# Side-chain changes in a nanobody modelled against BlaI

The target was the transcriptional regulator BlaI from Actinomycetes.

Target sequence: MKRLGDLEAEVMNVLWQCDRPQSVHDLRERMADRNPAYTTILTVVTHLHEKGWVERTKQSRAYLYSPVQSRAEATSQALREILDTSTDSAAVLMHFAKTVTDDELDALRGNLPDANR

Starting nanobody, numbered sequentially along the chain: DVQLVESGGGLVQPGGSLRLSCAYSGSLSSFYDIDWYRQAPGKERELVAGILPLADSSADSTNYADSVKGRFTISRDSAKNTVYLQMNSLKPEDTAVYYCNADDMLEPDGDDYWGQGTQVTVSS

The two are predicted to dock like this:
């Protein structure tokens, strides 16, 4: 996935807060404090679609957009990509592990694969 | 007003290929969604593929129905005012009348435009 510009990231944050697919009109309503132009949001969601961040379905002659991944999944993929481009991913993980909170460590331990496969 | 003319349909064996063409009027804005739909006998019309050109991009934005991903490719030649649907690895379930549609994404309450359709038949 390609990196996001500032407005693209804001639109993704809005989409991740939604529990159903959104139209350009819906997104404009949720971003009313910025008062973005219709054409601006249409261009942004079309770029997000090209970059693989959203999927779209046409309903009643309007596209409805939803994230391809959850926020957690997208963040996890970004972390994996950083590790994959690192020359020493084990060293990076060791440094990151020093910052892990007890709650994060407990969540990791609770999700380790079952030893009985 | 926008006029659409489809061509390129025909009879083809399973595994074969066809390229459909949709010629459109030259007055389309950069926010017109050009779509291919298909309708098999006794079935509802379904979206197959769509293309939305962006003025600030060298590439068009495309989308596909899951049933055709990897087999069909939609493309546009703006110099010829034509949208193409390249259909590869055709299956009998691709048999349908294929329609081209133009829809102005800035005017969702306005009229969209349809071609007359072109028949695609995939049979041995």

All structures and outcomes here were computed predictions, not laboratory measurements.

## 1. D35S+D56R+L106V

D35S+D56R+L106V left predicted binding about the same, and the starting design was kept. In the binder's CDR1 loop, serine gave up Asp35's salt bridge to target Lys58. In CDR2, Arg56 found no lasting partner to replace the aspartate's hydrogen bond to target His47. In CDR3, valine rested against target Thr39 as leucine had. Neither lost polar contact appeared essential in this setting.

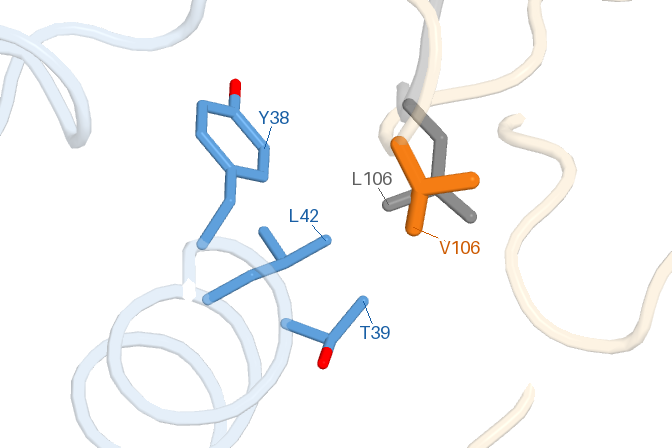
L106V beside target Tyr38, Thr39 and Leu42, with the old side chain gray, the new one orange and target residues blue. These views use one predicted model apiece and draw its polar contacts as dashes; some don't hold up in repeat predictions, and the text doesn't count them.

## 2. L54F+G110S+D112T

The modelled interface deteriorated with L54F+G110S+D112T. Previously, Leu54 in CDR2 had lain against target Thr46 and His47, while CDR3 held target Arg61 through the Gly110 backbone and an Asp112 salt bridge. The variant could not be placed reliably, so its contacts offered no explanation. Added bulk at 54, reduced flexibility at 110 and lost charge at 112 were all possible causes.

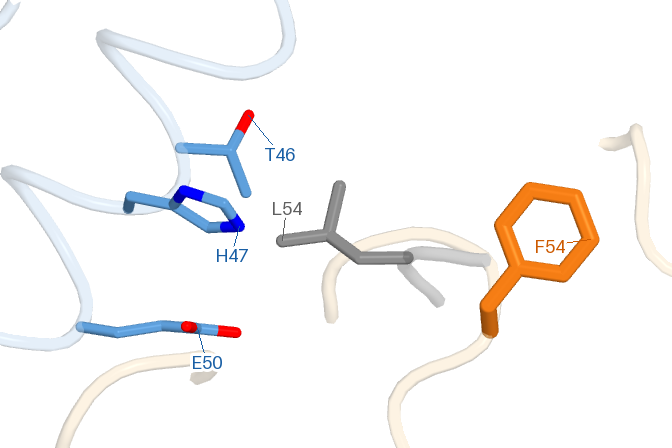
L54F overlaid on the earlier design's pose, near target Thr46, His47 and Glu50.

## 3. L106A+D112E

With L106A+D112E, predicted affinity was much higher, making this the best design so far. Leu106 had leaned on target Thr39, whereas alanine only grazed that residue and its helical neighbors. Glu112, one methylene longer than aspartate, preserved the packing and salt bridge with target Arg61.

Elsewhere, binder Leu54, Met105 and Pro108 gained packing against target Glu50, Leu42 and Tyr38, respectively. Less bulk at 106 and more reach at 112 may have let CDR3 settle more comfortably, although their contributions could not be separated.

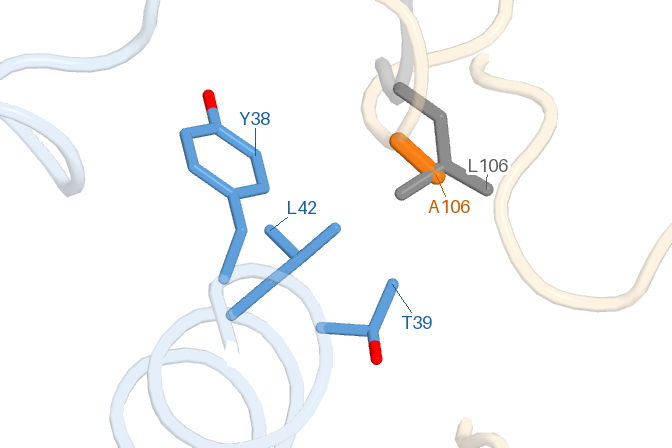
L106A with target Tyr38, Thr39 and Leu42.

## 4. D35S+P108S+D111S

D35S+P108S+D111S was predicted to destabilize the complex and was dropped. Ser35 again lacked the salt bridge to target Lys58. In CDR3, Ser108 retained proline's contact with target Tyr38, and Ser111 made a backbone hydrogen bond to target Arg61, which Asp111 had only brushed. Binder Met105 lost its packing against target Leu42. Since D35S had been tolerated earlier, removing the rigid proline may have contributed.

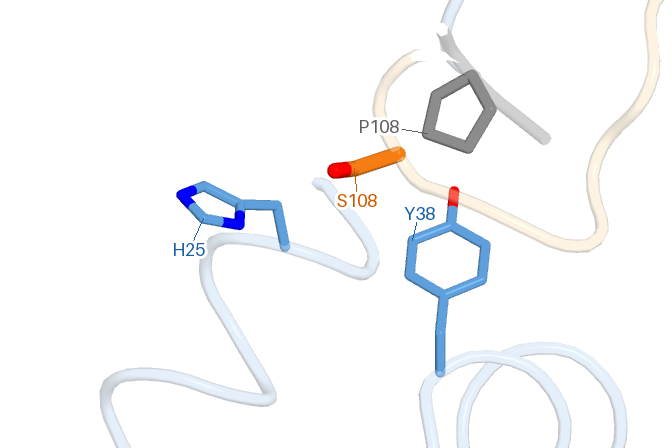
P108S near target His25 and Tyr38.

## 5. L54F+A106S

Predicted binding was weaker for L54F+A106S than for the best design so far. Phenylalanine kept leucine's contacts with target Thr46 and His47 but exchanged Glu50 for Thr43. Ser106, like alanine, hardly met the target. Binder Asp111 gained a backbone hydrogen bond to target Arg61, but binder Asp56 and Met105 lost their holds on target His47 and Leu42, respectively. Both designs containing Phe54 fared poorly, suggesting that a broad ring fitted this helix less well than leucine.

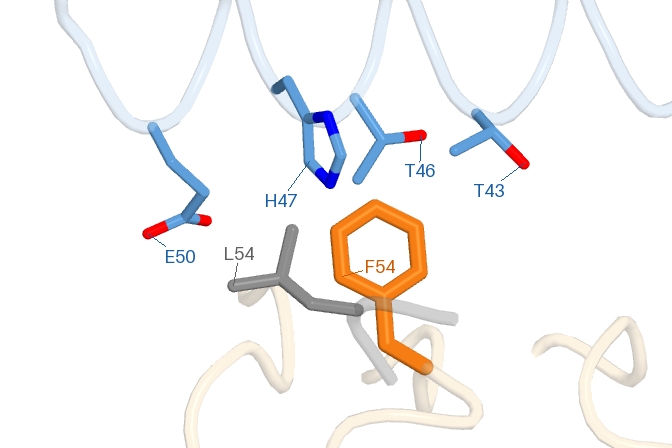
L54F against target Thr43, Thr46, His47 and Glu50.

## 6. D33E+D103Q+M105R

D33E+D103Q+M105R lowered predicted affinity and was set aside. In CDR1, Glu33 still engaged target Tyr63 but lost the salt bridge to target Lys58. In CDR3, Gln103 replaced a salt bridge to target Arg61 with hydrogen bonds to that residue's backbone and to Lys58. Met105 had nestled among target Leu42, Lys58 and Tyr63. Arginine retained the Tyr63 contact and bonded to the Arg61 backbone, but placed a positive charge near Lys58, a likely source of repulsion.

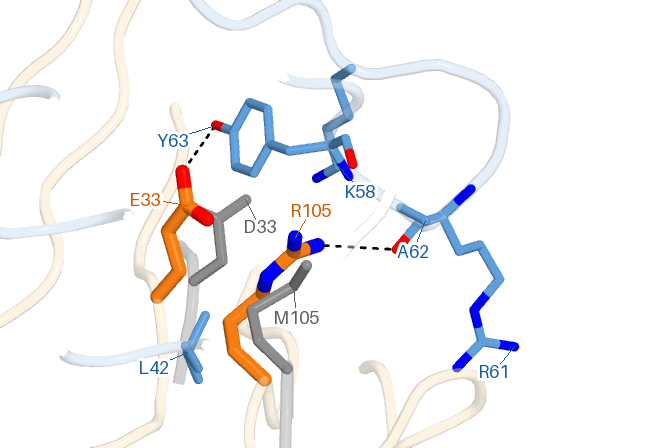
M105R and D33E among target Leu42, Lys58, Arg61 and Tyr63.

## 7. S30D+D33E+D103Q

S30D+D33E+D103Q improved the modelled interface, and all three changes were carried forward. Binder position 30 had no persistent contact before or after. With Met105 left in place, Glu33 preserved both the salt bridge to target Lys58 and the contacts with target Tyr63. Gln103 again traded its salt bridge for hydrogen bonds to target Lys58 and the Arg61 backbone, a pairing suited to an amide, which can both accept and donate.

The backbones of binder Ala55 and Thr62 gained hydrogen bonds to target His47 and Arg56, respectively, though some other contacts lapsed. The contrast with design 6 pointed to Arg105 as the probable liability there.

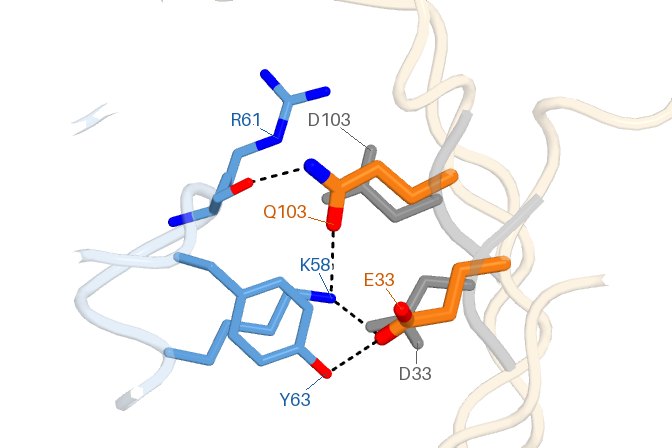
D33E and D103Q beside target Lys58, Arg61 and Tyr63.

## 8. F31H+A55G+D56P

Predicted binding became much weaker with F31H+A55G+D56P, which was discarded. In CDR1, histidine kept Phe31's contact with target Thr39 but not Leu42. In CDR2, Gly55 lost alanine's packing against target Thr43 and its backbone bond to target His47, while position 56 remained unengaged. Binder Leu54, Ser61 and Thr62 also lost contacts. A flexible glycine next to a constrained proline may have reshaped the loop.

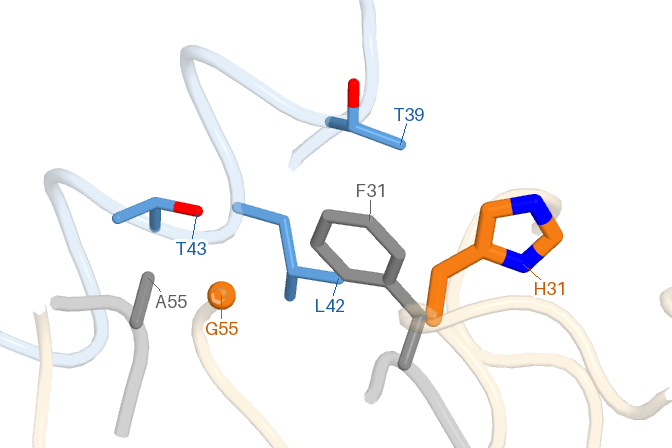
F31H and A55G near target Thr39, Leu42 and Thr43.

## 9. F31Y+E107Q+G110E

F31Y+E107Q+G110E gave lower predicted affinity and was not retained. Tyr31 covered target Thr39 and Leu42 as phenylalanine had. In CDR3, Gln107 lost a glancing contact with target Tyr38, and Glu110 kept glycine's backbone bond to target Arg61. Binder Met105 gained packing, while binder Ala55 lost its bond to target His47. These mixed shifts did not clearly explain the result.

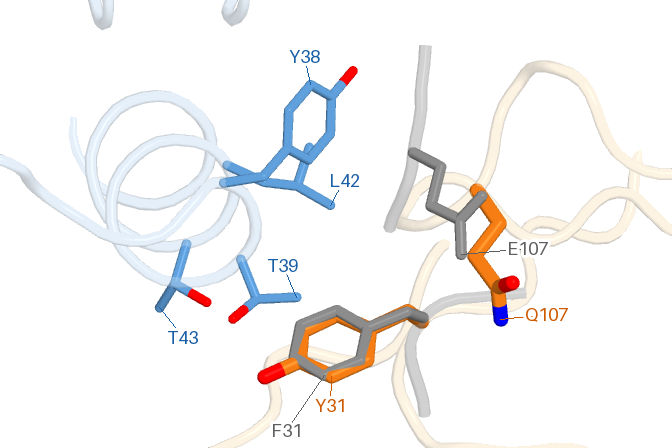
F31Y and E107Q with target Tyr38, Thr39, Leu42 and Thr43.

## 10. F31M+D35I+P108K

After F31M+D35I+P108K, the modelled interface deteriorated sharply, and design 7 remained the best so far. The changes removed an aromatic ring from beside target Thr39 and Leu42, an acid paired with target Lys58, and a proline resting on target Tyr38. No reliable arrangement emerged, so the cause was uncertain. Losing an acid while adding a lysine may have been unfavorable near the target's basic residues.

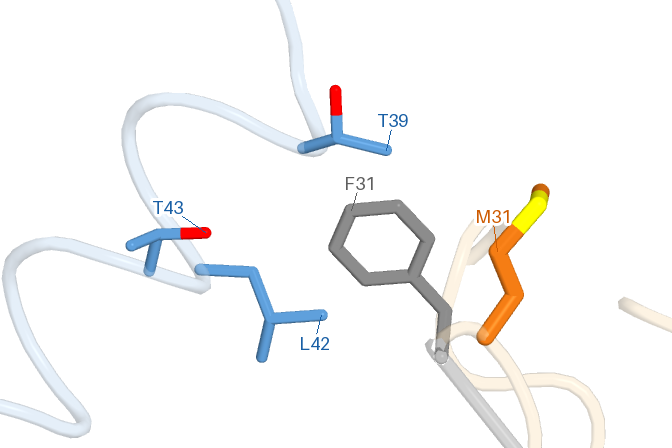
F31M superimposed on the earlier design's pose, beside target Thr39, Leu42 and Thr43.

## 11. D30S+F31H+P53I

D30S+F31H+P53I was predicted to stabilize the complex and became the best design so far. Here His31 preserved phenylalanine's packing against both Thr39 and Leu42 of the target. Binder positions 30, now serine again, and 53 made no lasting contact in either form.

The neighbors of Ile53 shifted, however: binder Leu52 met target Thr46, and binder Leu54 gained target Leu42 and Thr43. Packing against target Glu50 and the bond from binder Ala55 to target His47 were lost. Replacing proline may have freed CDR2 to lie differently along the helix, although no design isolated that change.

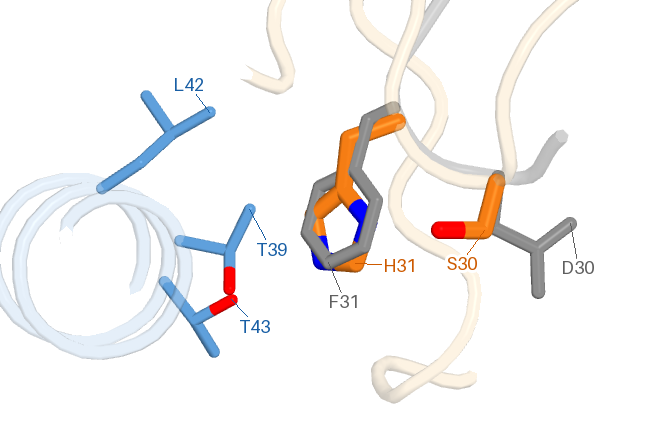
F31H and D30S with target Thr39, Leu42 and Thr43.

## 12. Q103N+A106L+E112D

Predicted affinity fell steeply with Q103N+A106L+E112D, and none of these CDR3 changes was kept. The shorter Asn103 still bonded to target Lys58 but lost glutamine's hydrogen bond and packing with target Arg61. Leu106 pressed on target Thr39, which alanine had only skimmed, and Asp112 retained the Arg61 salt bridge. The outcome was consistent with undoing design 3, perhaps compounded by insufficient reach at 103.

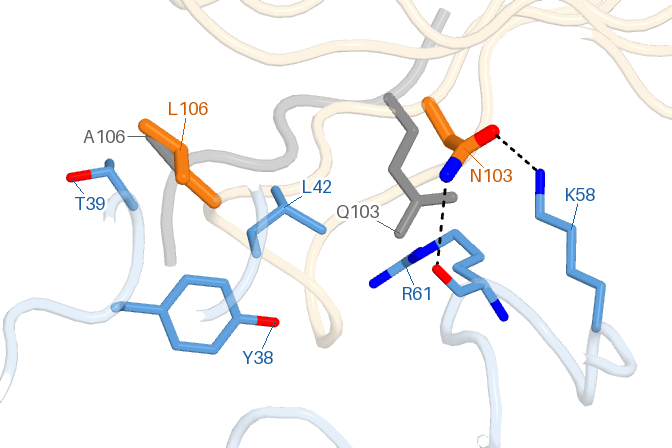
Q103N and A106L among target Tyr38, Thr39, Leu42, Lys58 and Arg61.

## 13. H31D+E112F

H31D+E112F weakened predicted binding and was dropped. Where histidine had covered target Thr39 and Leu42, Asp31 scarcely reached Thr39. A small, charged group was probably a poor match for this partly nonpolar patch. Phe112 still lay against target Arg61 but could not form glutamate's salt bridge, and binder Met105 lost its packing with target Tyr63.

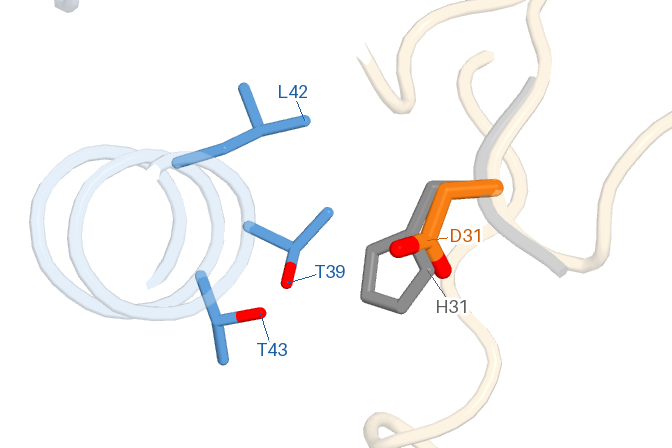
H31D facing target Thr39, Leu42 and Thr43.

## 14. L52M+P108S+G110E

The modelled interface deteriorated under L52M+P108S+G110E, leaving the best design so far unchanged. Met52 kept leucine's contact with target Thr46 and added target Tyr63. However, Ser108 largely withdrew from target Tyr38, and Glu110 lost the backbone bond to target Arg61. Binder His31 also slipped off target Leu42. Both CDR3 changes had appeared in earlier unfavorable designs, suggesting that proline and glycine helped shape this loop.

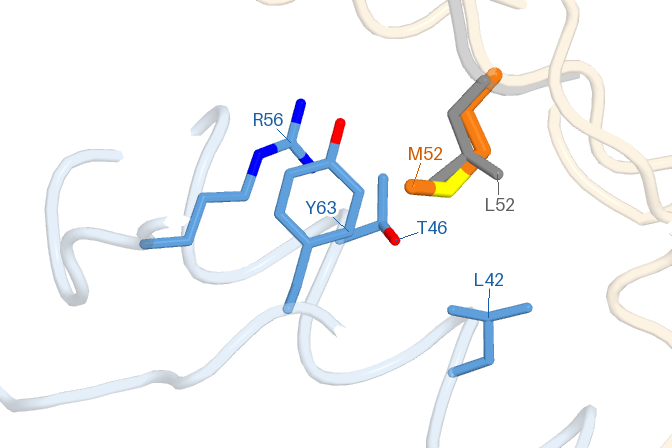
L52M near target Leu42, Thr46, Arg56 and Tyr63.

## 15. P108Y+E112Y

With P108Y+E112Y, predicted affinity was essentially unchanged, and the pair was not adopted. Tyr108 lay against target His25, whereas proline had met target Tyr38. Tyr112 stayed against target Arg61 without the salt bridge, and binder Leu52 lost its packing with target Thr46. The new aromatic contacts may have offset these losses.

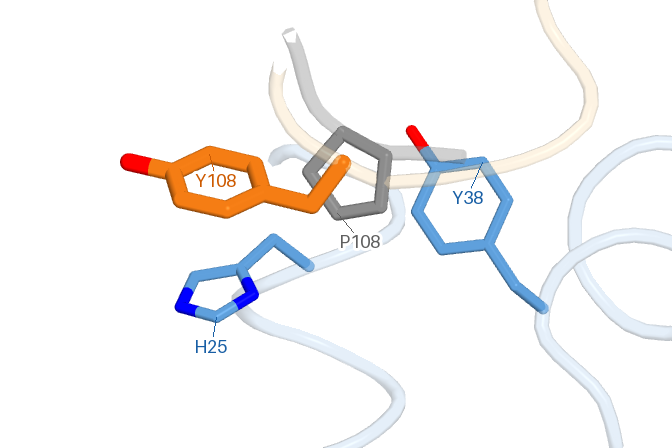
P108Y beside target His25 and Tyr38.

## The resulting nanobody

Design 11 was the best overall, carrying F31H+D33E+P53I+D103Q+L106A+D112E. Its predicted binding was much stronger than that of the starting design, although confidence in its modelled interface was moderate.

Final sequence: DVQLVESGGGLVQPGGSLRLSCAYSGSLSSHYEIDWYRQAPGKERELVAGILILADSSADSTNYADSVKGRFTISRDSAKNTVYLQMNSLKPEDTAVYYCNAQDMAEPDGDEYWGQGTQVTVSS

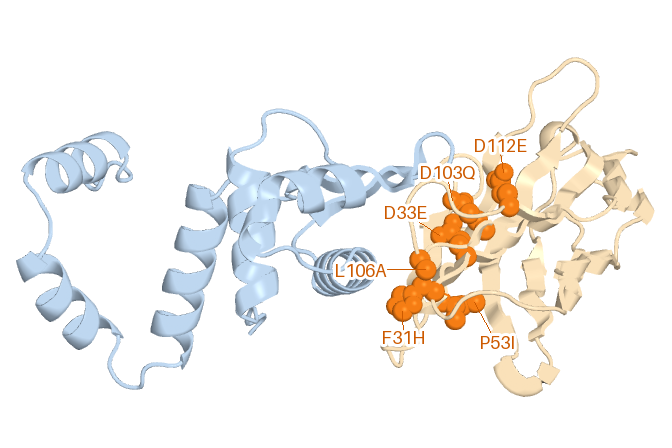
The whole final complex, with the target pale blue, the binder pale orange and side chains differing from the start as orange spheres.

## What the predictions favored

Around target Lys58, Arg61 and Tyr63, the predictions favored acids and amides with sufficient reach. Binder Glu33 and Asp35 paired with the lysine, Glu112 paired with the arginine, and Gln103 spanned both, while Glu33 and Met105 lay against the tyrosine. The salt bridges from 35 and 112 were each dispensable in one combination.

Along the target helix bearing Tyr38, Thr39, Leu42 and Thr46, the preferred binder offered a ring at 31, leucines at 52 and 54, a small alanine at 106 and proline at 108. Ile53 and Gly110 may have helped through loop shape.

The predictions argued against arginine at binder position 105, phenylalanine at 54, aspartate at 31, a shorter amide at 103, a glycine–proline pair at 55–56 and replacement of Gly110. Because every change came with others, these preferences remained inferences from combinations.